Predicted effects of mutations in a 75-residue minibinder against a bacterial four helix bundle protein

Target, a four helix bundle protein from Bacteria (possibly one domain of it): MSEVERLLVKSFDFSVRITELIKYLERENKSFPLSGRLLECAAGIGVCMKQAASAGSMSFETNQKALSYASEAEYLLELMEKTEYLTEKQSRPILGDCRGLMSAIAALNIKQKGKD

Binder, starting design: MSEAEKAVLDVIEEVLDDKEKSRDELEKILDKAREELEKAGGNDDIISILNMAMQYVLMKIGTPESIKKKIKAAR

The site lay on two helical stretches of the target. The first ran from Arg6 to Tyr24 and was rich in charge, with Lys10, Asp13, Arg17 and Glu20 leading to the less polar Leu21 and Tyr24. The second ran from Lys89 to Asp97 and included Gln90, Arg92, Pro93 and Ile94. Helix 3 of the binder supplied most of the contacts. Its Asn51 hydrogen-bonded to the backbone of Pro93 and to Asp97, and Asp45 formed salt bridges with Arg6 and Lys10. Met52, Met54, Gln55, Leu58 and Met59 lay along the same face. Glu27 and Asp31 on helix 2 paired with Lys89 and Arg92, Ile61 sat in the loop after helix 3, and Lys70 on helix 4 paired with Asp13. All structures and outcomes reported here were computed by a structure prediction model, and none has been tested in the laboratory.

Each round started from the working design, meaning the best binder found up to that point.

1. Round 1 introduced Asn51Lys on helix 3. In the starting design, the asparagine side chain hydrogen-bonded to the backbone of target Pro93 and to target Asp97, and it also lay against both residues. Introducing Asn51Lys into the binder was predicted to lower its affinity for the target by a wide margin, so the starting design remained the working design. The model gave no reliable placement for the variant, and its new contacts could not be read. The loss of the asparagine amide, which had bonded at two points, was a likely contributor.

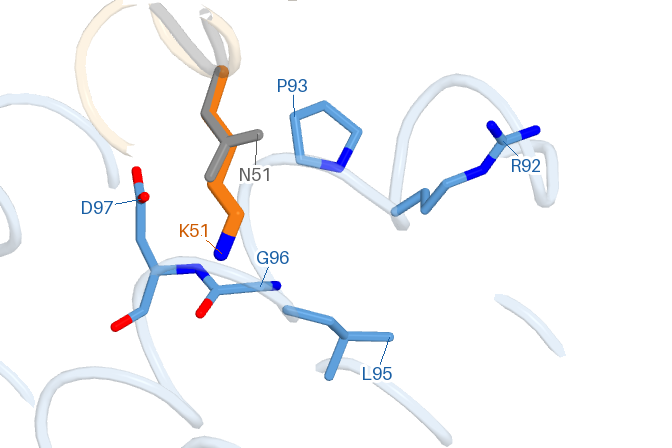
Asn51Lys laid onto the earlier design's pose, with the old side chain in gray, the new one in orange and target residues Arg92, Pro93, Leu95, Gly96 and Asp97 in blue. In every panel, a dashed line is a polar contact in that particular model; some don't hold up in repeat predictions, and the text doesn't count them.

2. Round 2 combined Asn51Gly + Ile61His. Asn51 held the hydrogen bonds described above, while Ile61, in the loop after helix 3, rested against target Glu20, Leu21 and Tyr24. Summary for Asn51Gly + Ile61His: a large predicted setback, and the working design was unchanged. Neither new residue could be placed with confidence. Glycine has no side chain to replace the asparagine amide, and histidine is more polar than isoleucine, but the pair was modelled together and the damage could not be assigned to either mutation.

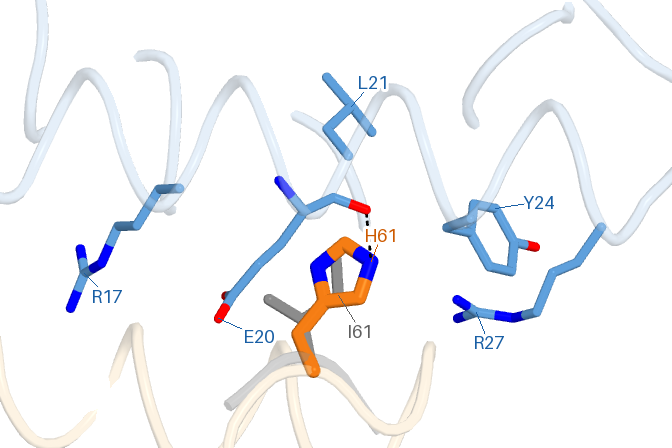
Ile61His beside target residues Arg17, Glu20, Leu21, Tyr24 and Arg27.

3. Round 3 introduced Gln55Arg at the middle of the helix 3 face. Gln55 was uncharged and touched target Arg17, Pro93 and Ile94. With Gln55Arg in place, the binder was predicted to underperform the working design badly, and the mutation was not kept. The modelled position of the variant was too uncertain to list contacts. The probable difficulty was charge, since arginine would bring a second positive group close to target Arg17.

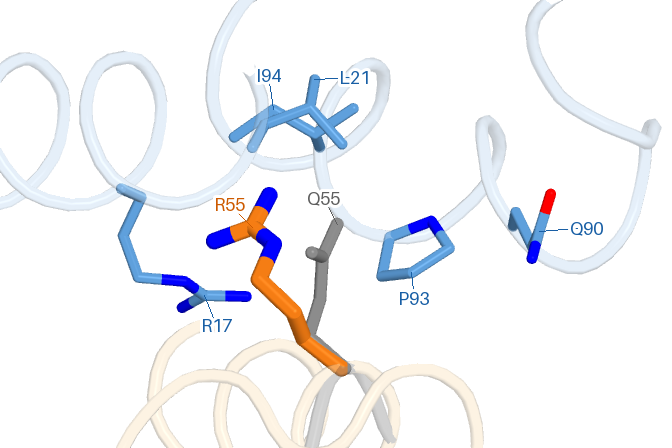
Gln55Arg laid onto the earlier design's pose, with target residues Arg17, Leu21, Gln90, Pro93 and Ile94.

4. Round 4 introduced Lys70Tyr on helix 4, where the lysine had formed a salt bridge with target Asp13. The Lys70Tyr variant of this binder was predicted to be a stronger binder than the working design, and it became the new working design. Tyr70 kept hold of Asp13 through a hydrogen bond in place of the salt bridge. Elsewhere, Gln55 gained a hydrogen bond to Asp97, Met59 reached Ile94 but left Leu21, and Ile61 reached Arg17. Asp45 lost its salt bridge with Lys10, and Asn51 no longer lay against Asp97. Tyrosine may have suited the site because it pairs a polar hydroxyl with a broad aromatic ring.

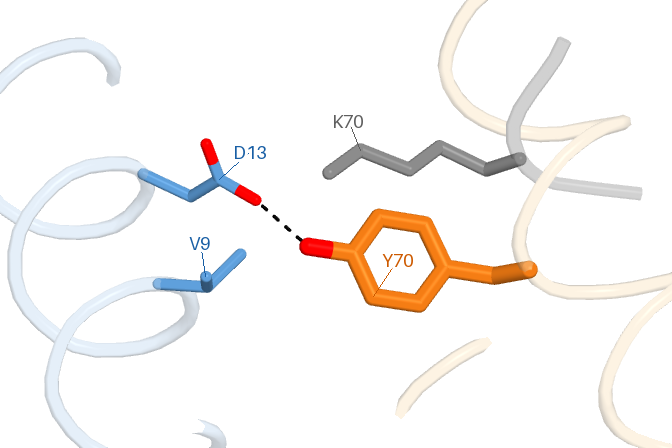
Lys70Tyr beside target residues Val9 and Asp13.

5. Round 5 combined Glu27Arg + Met59Ala. Glu27, on helix 2, formed a salt bridge with target Lys89. Met59, near the end of helix 3, touched target Tyr24, Gln90 and Ile94. Under Glu27Arg + Met59Ala, affinity for the target was predicted to go down steeply, and the Lys70Tyr design stayed in place. The model did not settle on a pose. Arginine would set like charge against Lys89, and alanine offers less nonpolar surface than methionine; either could have contributed, and the round did not separate them.

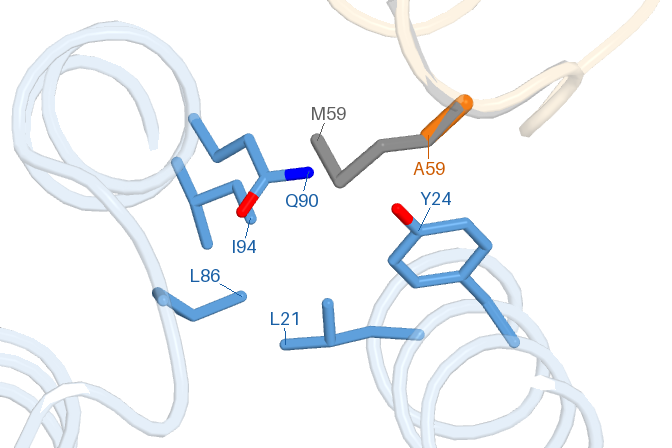
Met59Ala laid onto the earlier design's pose, with target residues Leu21, Tyr24, Leu86, Gln90 and Ile94.

6. Round 6 combined Met59Arg + Ile67Val. Met59 had the same three neighbors as before, Tyr24, Gln90 and Ile94 of the target, whereas Ile67 on helix 4 had no lasting contact with the target. Introducing Met59Arg + Ile67Val into the binder was predicted to lower its affinity for the target greatly, and the working design did not change. No dependable contacts emerged for either new residue. A charged arginine was probably a poor substitute for methionine beside Tyr24 and Ile94, although a contribution from Ile67Val could not be excluded.

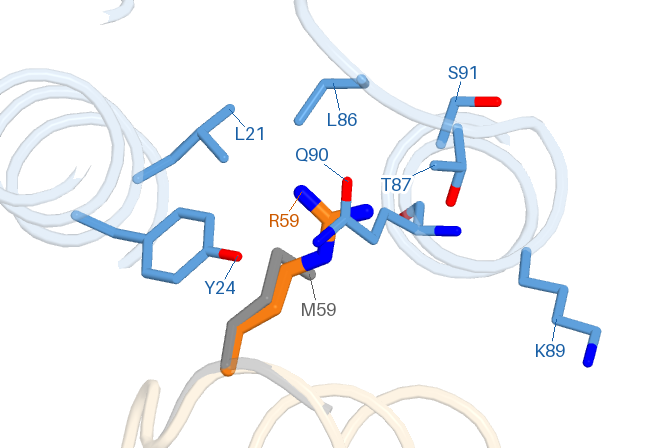
Met59Arg laid onto the earlier design's pose, with target residues Leu21, Tyr24, Leu86, Thr87, Lys89, Gln90 and Ser91.

7. Round 7 introduced Met54Lys on helix 3. The methionine made a nonpolar contact with target Pro93. Summary for Met54Lys: a severe setback by prediction, and Met54 was retained. Here the new contacts could be read. Lys54 still touched Pro93, but its positive charge now lay close to that of target Arg92. Repulsion between the two is the likeliest reason for the loss, since the contact with Pro93 survived.

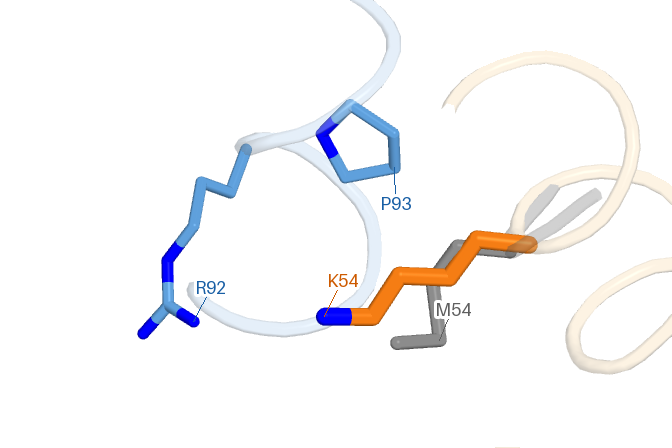
Met54Lys beside target residues Arg92 and Pro93.

8. Round 8 introduced Gln55Lys. In the working design, Gln55 hydrogen-bonded to target Arg17 and Asp97 and lay against Pro93 and Ile94. With Gln55Lys in place, the binder was predicted to fall far short of the working design, which carried on unaltered. The variant's pose was not resolved with any certainty. As with arginine at this position, a positive charge near Arg17 was the plausible problem, and the nearby Asp97 evidently did not make up for it in the model.

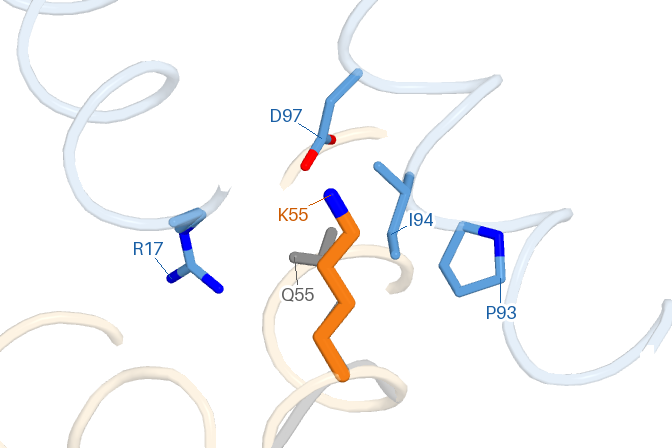
Gln55Lys laid onto the earlier design's pose, with target residues Arg17, Pro93, Ile94 and Asp97.

9. Round 9 introduced Gln55Met at the same position, replacing the glutamine and its hydrogen bonds to target Arg17 and Asp97. The Gln55Met variant of this binder was predicted to be a stronger binder than the working design, and the mutation was carried forward. Met55 touched all four of the glutamine's neighbors, Arg17, Pro93, Ile94 and Asp97, without the hydrogen bonds. An uncharged, flexible, nonpolar side chain probably suited the surface of Pro93 and Ile94.

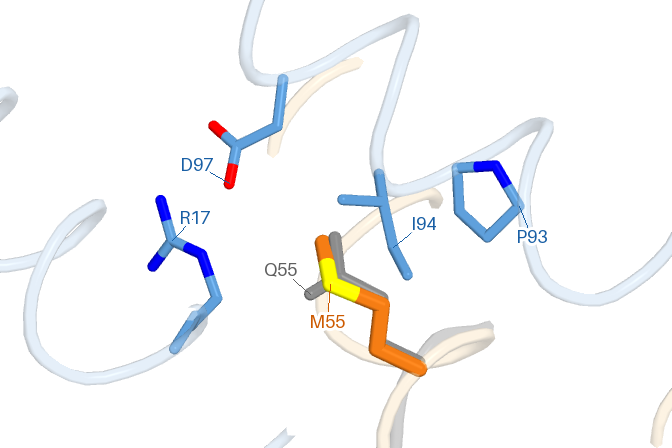
Gln55Met beside target residues Arg17, Pro93, Ile94 and Asp97.

10. Round 10 combined Met59Val + Ile61Lys. Met59 touched target Tyr24, Gln90 and Ile94, and Ile61 touched Arg17, Glu20 and Leu21. Under Met59Val + Ile61Lys, affinity for the target was predicted to drop heavily, so both original residues were kept. The model offered no trustworthy pose. Lysine would place a positive charge near Arg17, and valine is shorter than methionine, but the two effects were not tested apart.

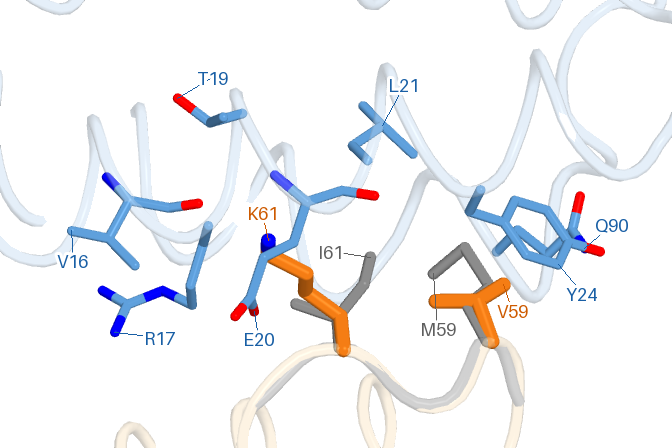
Met59Val + Ile61Lys laid onto the earlier design's pose, with target residues Val16, Arg17, Thr19, Glu20, Leu21, Tyr24 and Gln90.

11. Round 11 introduced Leu58Ala on helix 3, where the leucine lay against target Lys89. Introducing Leu58Ala into the binder was predicted to reduce its affinity for the target substantially, and the working design stood. Ala58 had no lasting contact with the target. Glu27 also lost its contact and salt bridge with Lys89, Met55 moved off Asp97, and binder Arg34 came near target Arg92, placing like charges together. Alanine was probably too small to cover Lys89.

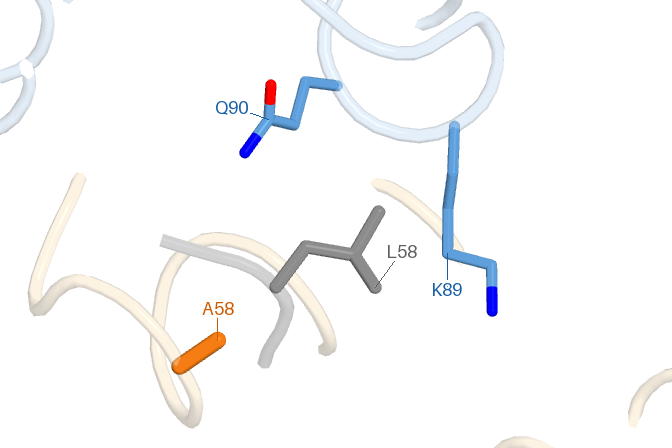
Leu58Ala beside target residues Lys89 and Gln90.

12. Round 12 introduced Met55Pro. The methionine gained in round 9 touched target Arg17, Pro93, Ile94 and Asp97. Summary for Met55Pro: a major setback in the predictions, and Met55 remained. No pose was firm enough to interpret. Proline disfavors the interior of a helix, so the mutation may have disturbed helix 3 itself and, with it, the neighboring contacts.

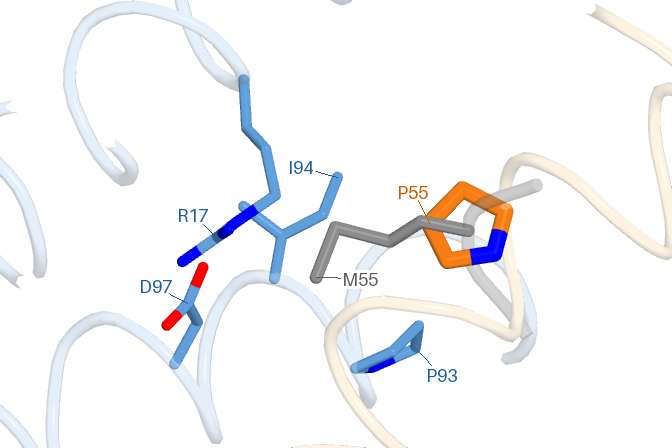
Met55Pro laid onto the earlier design's pose, with target residues Arg17, Pro93, Ile94 and Asp97.

13. Round 13 introduced Ile47Glu near the start of helix 3. The isoleucine had no lasting contact with the target. With Ile47Glu in place, the binder was predicted to outbind the working design, and it took over that role. Glu47 made no lasting contact either, so the interface did not explain the gain. An indirect effect on the binder alone is possible but was not shown.

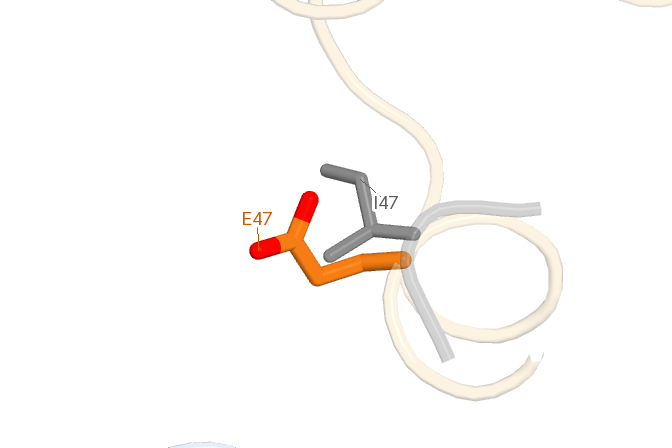
Ile47Glu, with no target residue close enough to be drawn.

14. Round 14 introduced Leu58Arg. In this working design, Leu58 was only marginally in contact with target Lys89 and Gln90. The Leu58Arg variant of this binder was predicted to be a much weaker binder than the working design, and it was set aside. Its placement was left unresolved. Arginine would bring like charge toward Lys89, which probably counted against it.

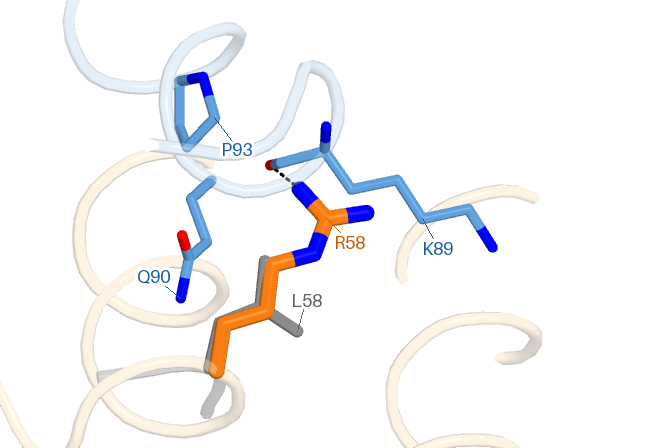
Leu58Arg beside target residues Lys89, Gln90 and Pro93.

15. Round 15 combined Arg34Tyr + Leu37Asn, both on helix 2. Neither original residue had a lasting contact with the target. Under Arg34Tyr + Leu37Asn, affinity for the target was predicted to go up, and both mutations entered the working design. Tyr34 grazed target Pro93, and Asn37 made no lasting contact. So light a touch hardly accounts for the gain, and the share of each mutation is unknown.

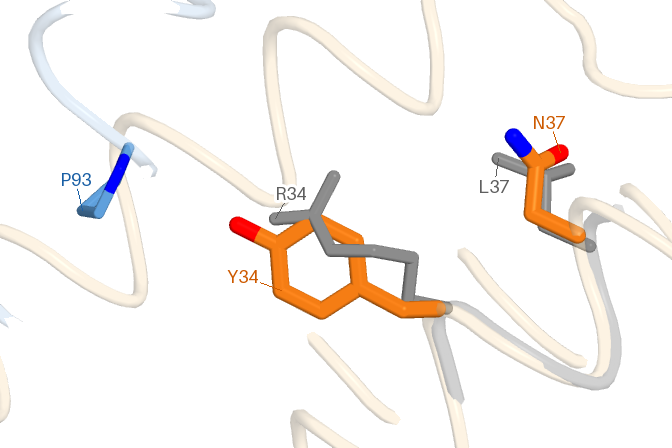
Arg34Tyr + Leu37Asn, with target residue Pro93.

16. Round 16 introduced Leu58Met, with the leucine again lying against target Lys89. Introducing Leu58Met into the binder was predicted to keep its affinity for the target about the same, and the working design retained Leu58. Met58 touched Lys89 and also Gln90. The two side chains are both nonpolar and similar in size, which probably explains the near tie.

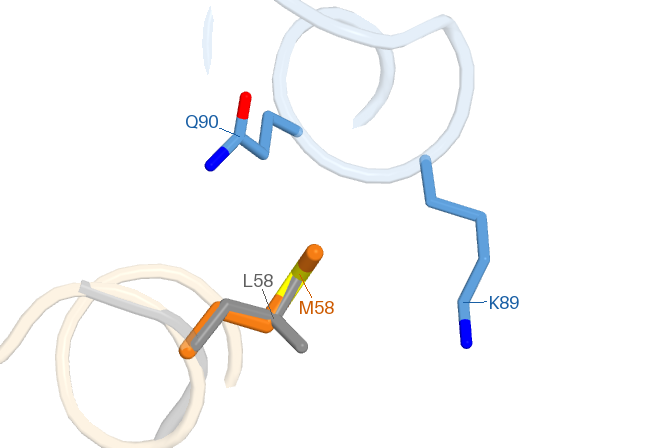
Leu58Met beside target residues Lys89 and Gln90.

17. Round 17 introduced Asn51Ile. In the working design, Asn51 lay against target Pro93 and Gly96. Summary for Asn51Ile: a large setback, as predicted, and Asn51 was kept. Ile51 touched Pro93, Gly96 and also Asp97, so the contacts did not explain the loss. The absence of a polar amide at this position may have mattered.

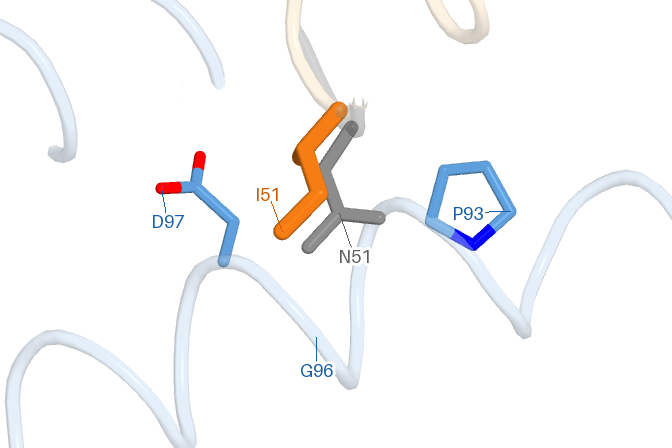
Asn51Ile beside target residues Pro93, Gly96 and Asp97.

The best design overall was therefore the one reached in round 15, carrying Arg34Tyr, Leu37Asn, Ile47Glu, Gln55Met and Lys70Tyr. It was predicted to bind far more strongly than the starting design, and its modelled interface was confident.

Binder, final design: MSEAEKAVLDVIEEVLDDKEKSRDELEKILDKAYEENEKAGGNDDIESILNMAMMYVLMKIGTPESIKKYIKAAR

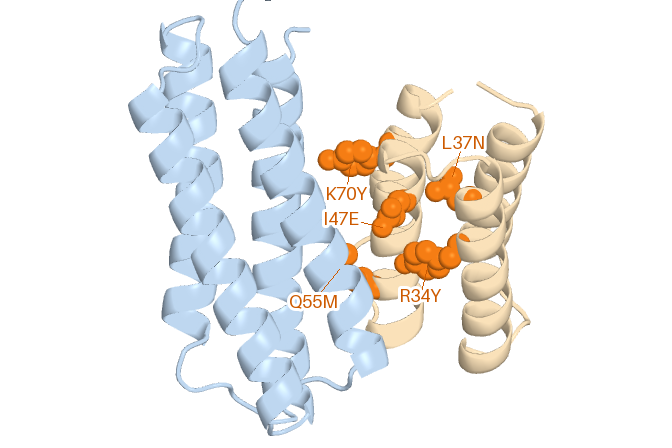
The whole final complex, with the target in pale blue, the binder in pale orange and the side chains that differ from the start as orange spheres.

Taken together, the predictions favored a binder that presents a largely nonpolar helix 3 to this target, with a few polar groups at defined points. Position 55 carried much of the interface and favored methionine over glutamine against Arg17, Pro93, Ile94 and Asp97, while arginine, lysine and proline all fared far worse. Position 58 called for a nonpolar side chain large enough to cover Lys89: leucine and methionine were about equal, and alanine and arginine were much poorer. Position 54 favored methionine over lysine beside Pro93 and Arg92.

Position 51 favored asparagine. Lysine and isoleucine each failed there alone, and glycine failed as part of a pair. At position 70, tyrosine was preferred to lysine for meeting Asp13. Methionine at 59, isoleucine at 61 and glutamate at 27, opposite Lys89, were best left alone, but their replacements were only modelled in pairs, so the evidence for each is weaker. The gains from Ile47Glu and from Arg34Tyr + Leu37Asn arose with little or no contact with the target and offer no clear rule about its surface.

The clearest thing to avoid was added positive charge on the helix 3 face, near Arg17, Lys89 and Arg92. Lysine or arginine at positions 51, 54, 55 and 58 was predicted to weaken binding greatly every time it was tried alone.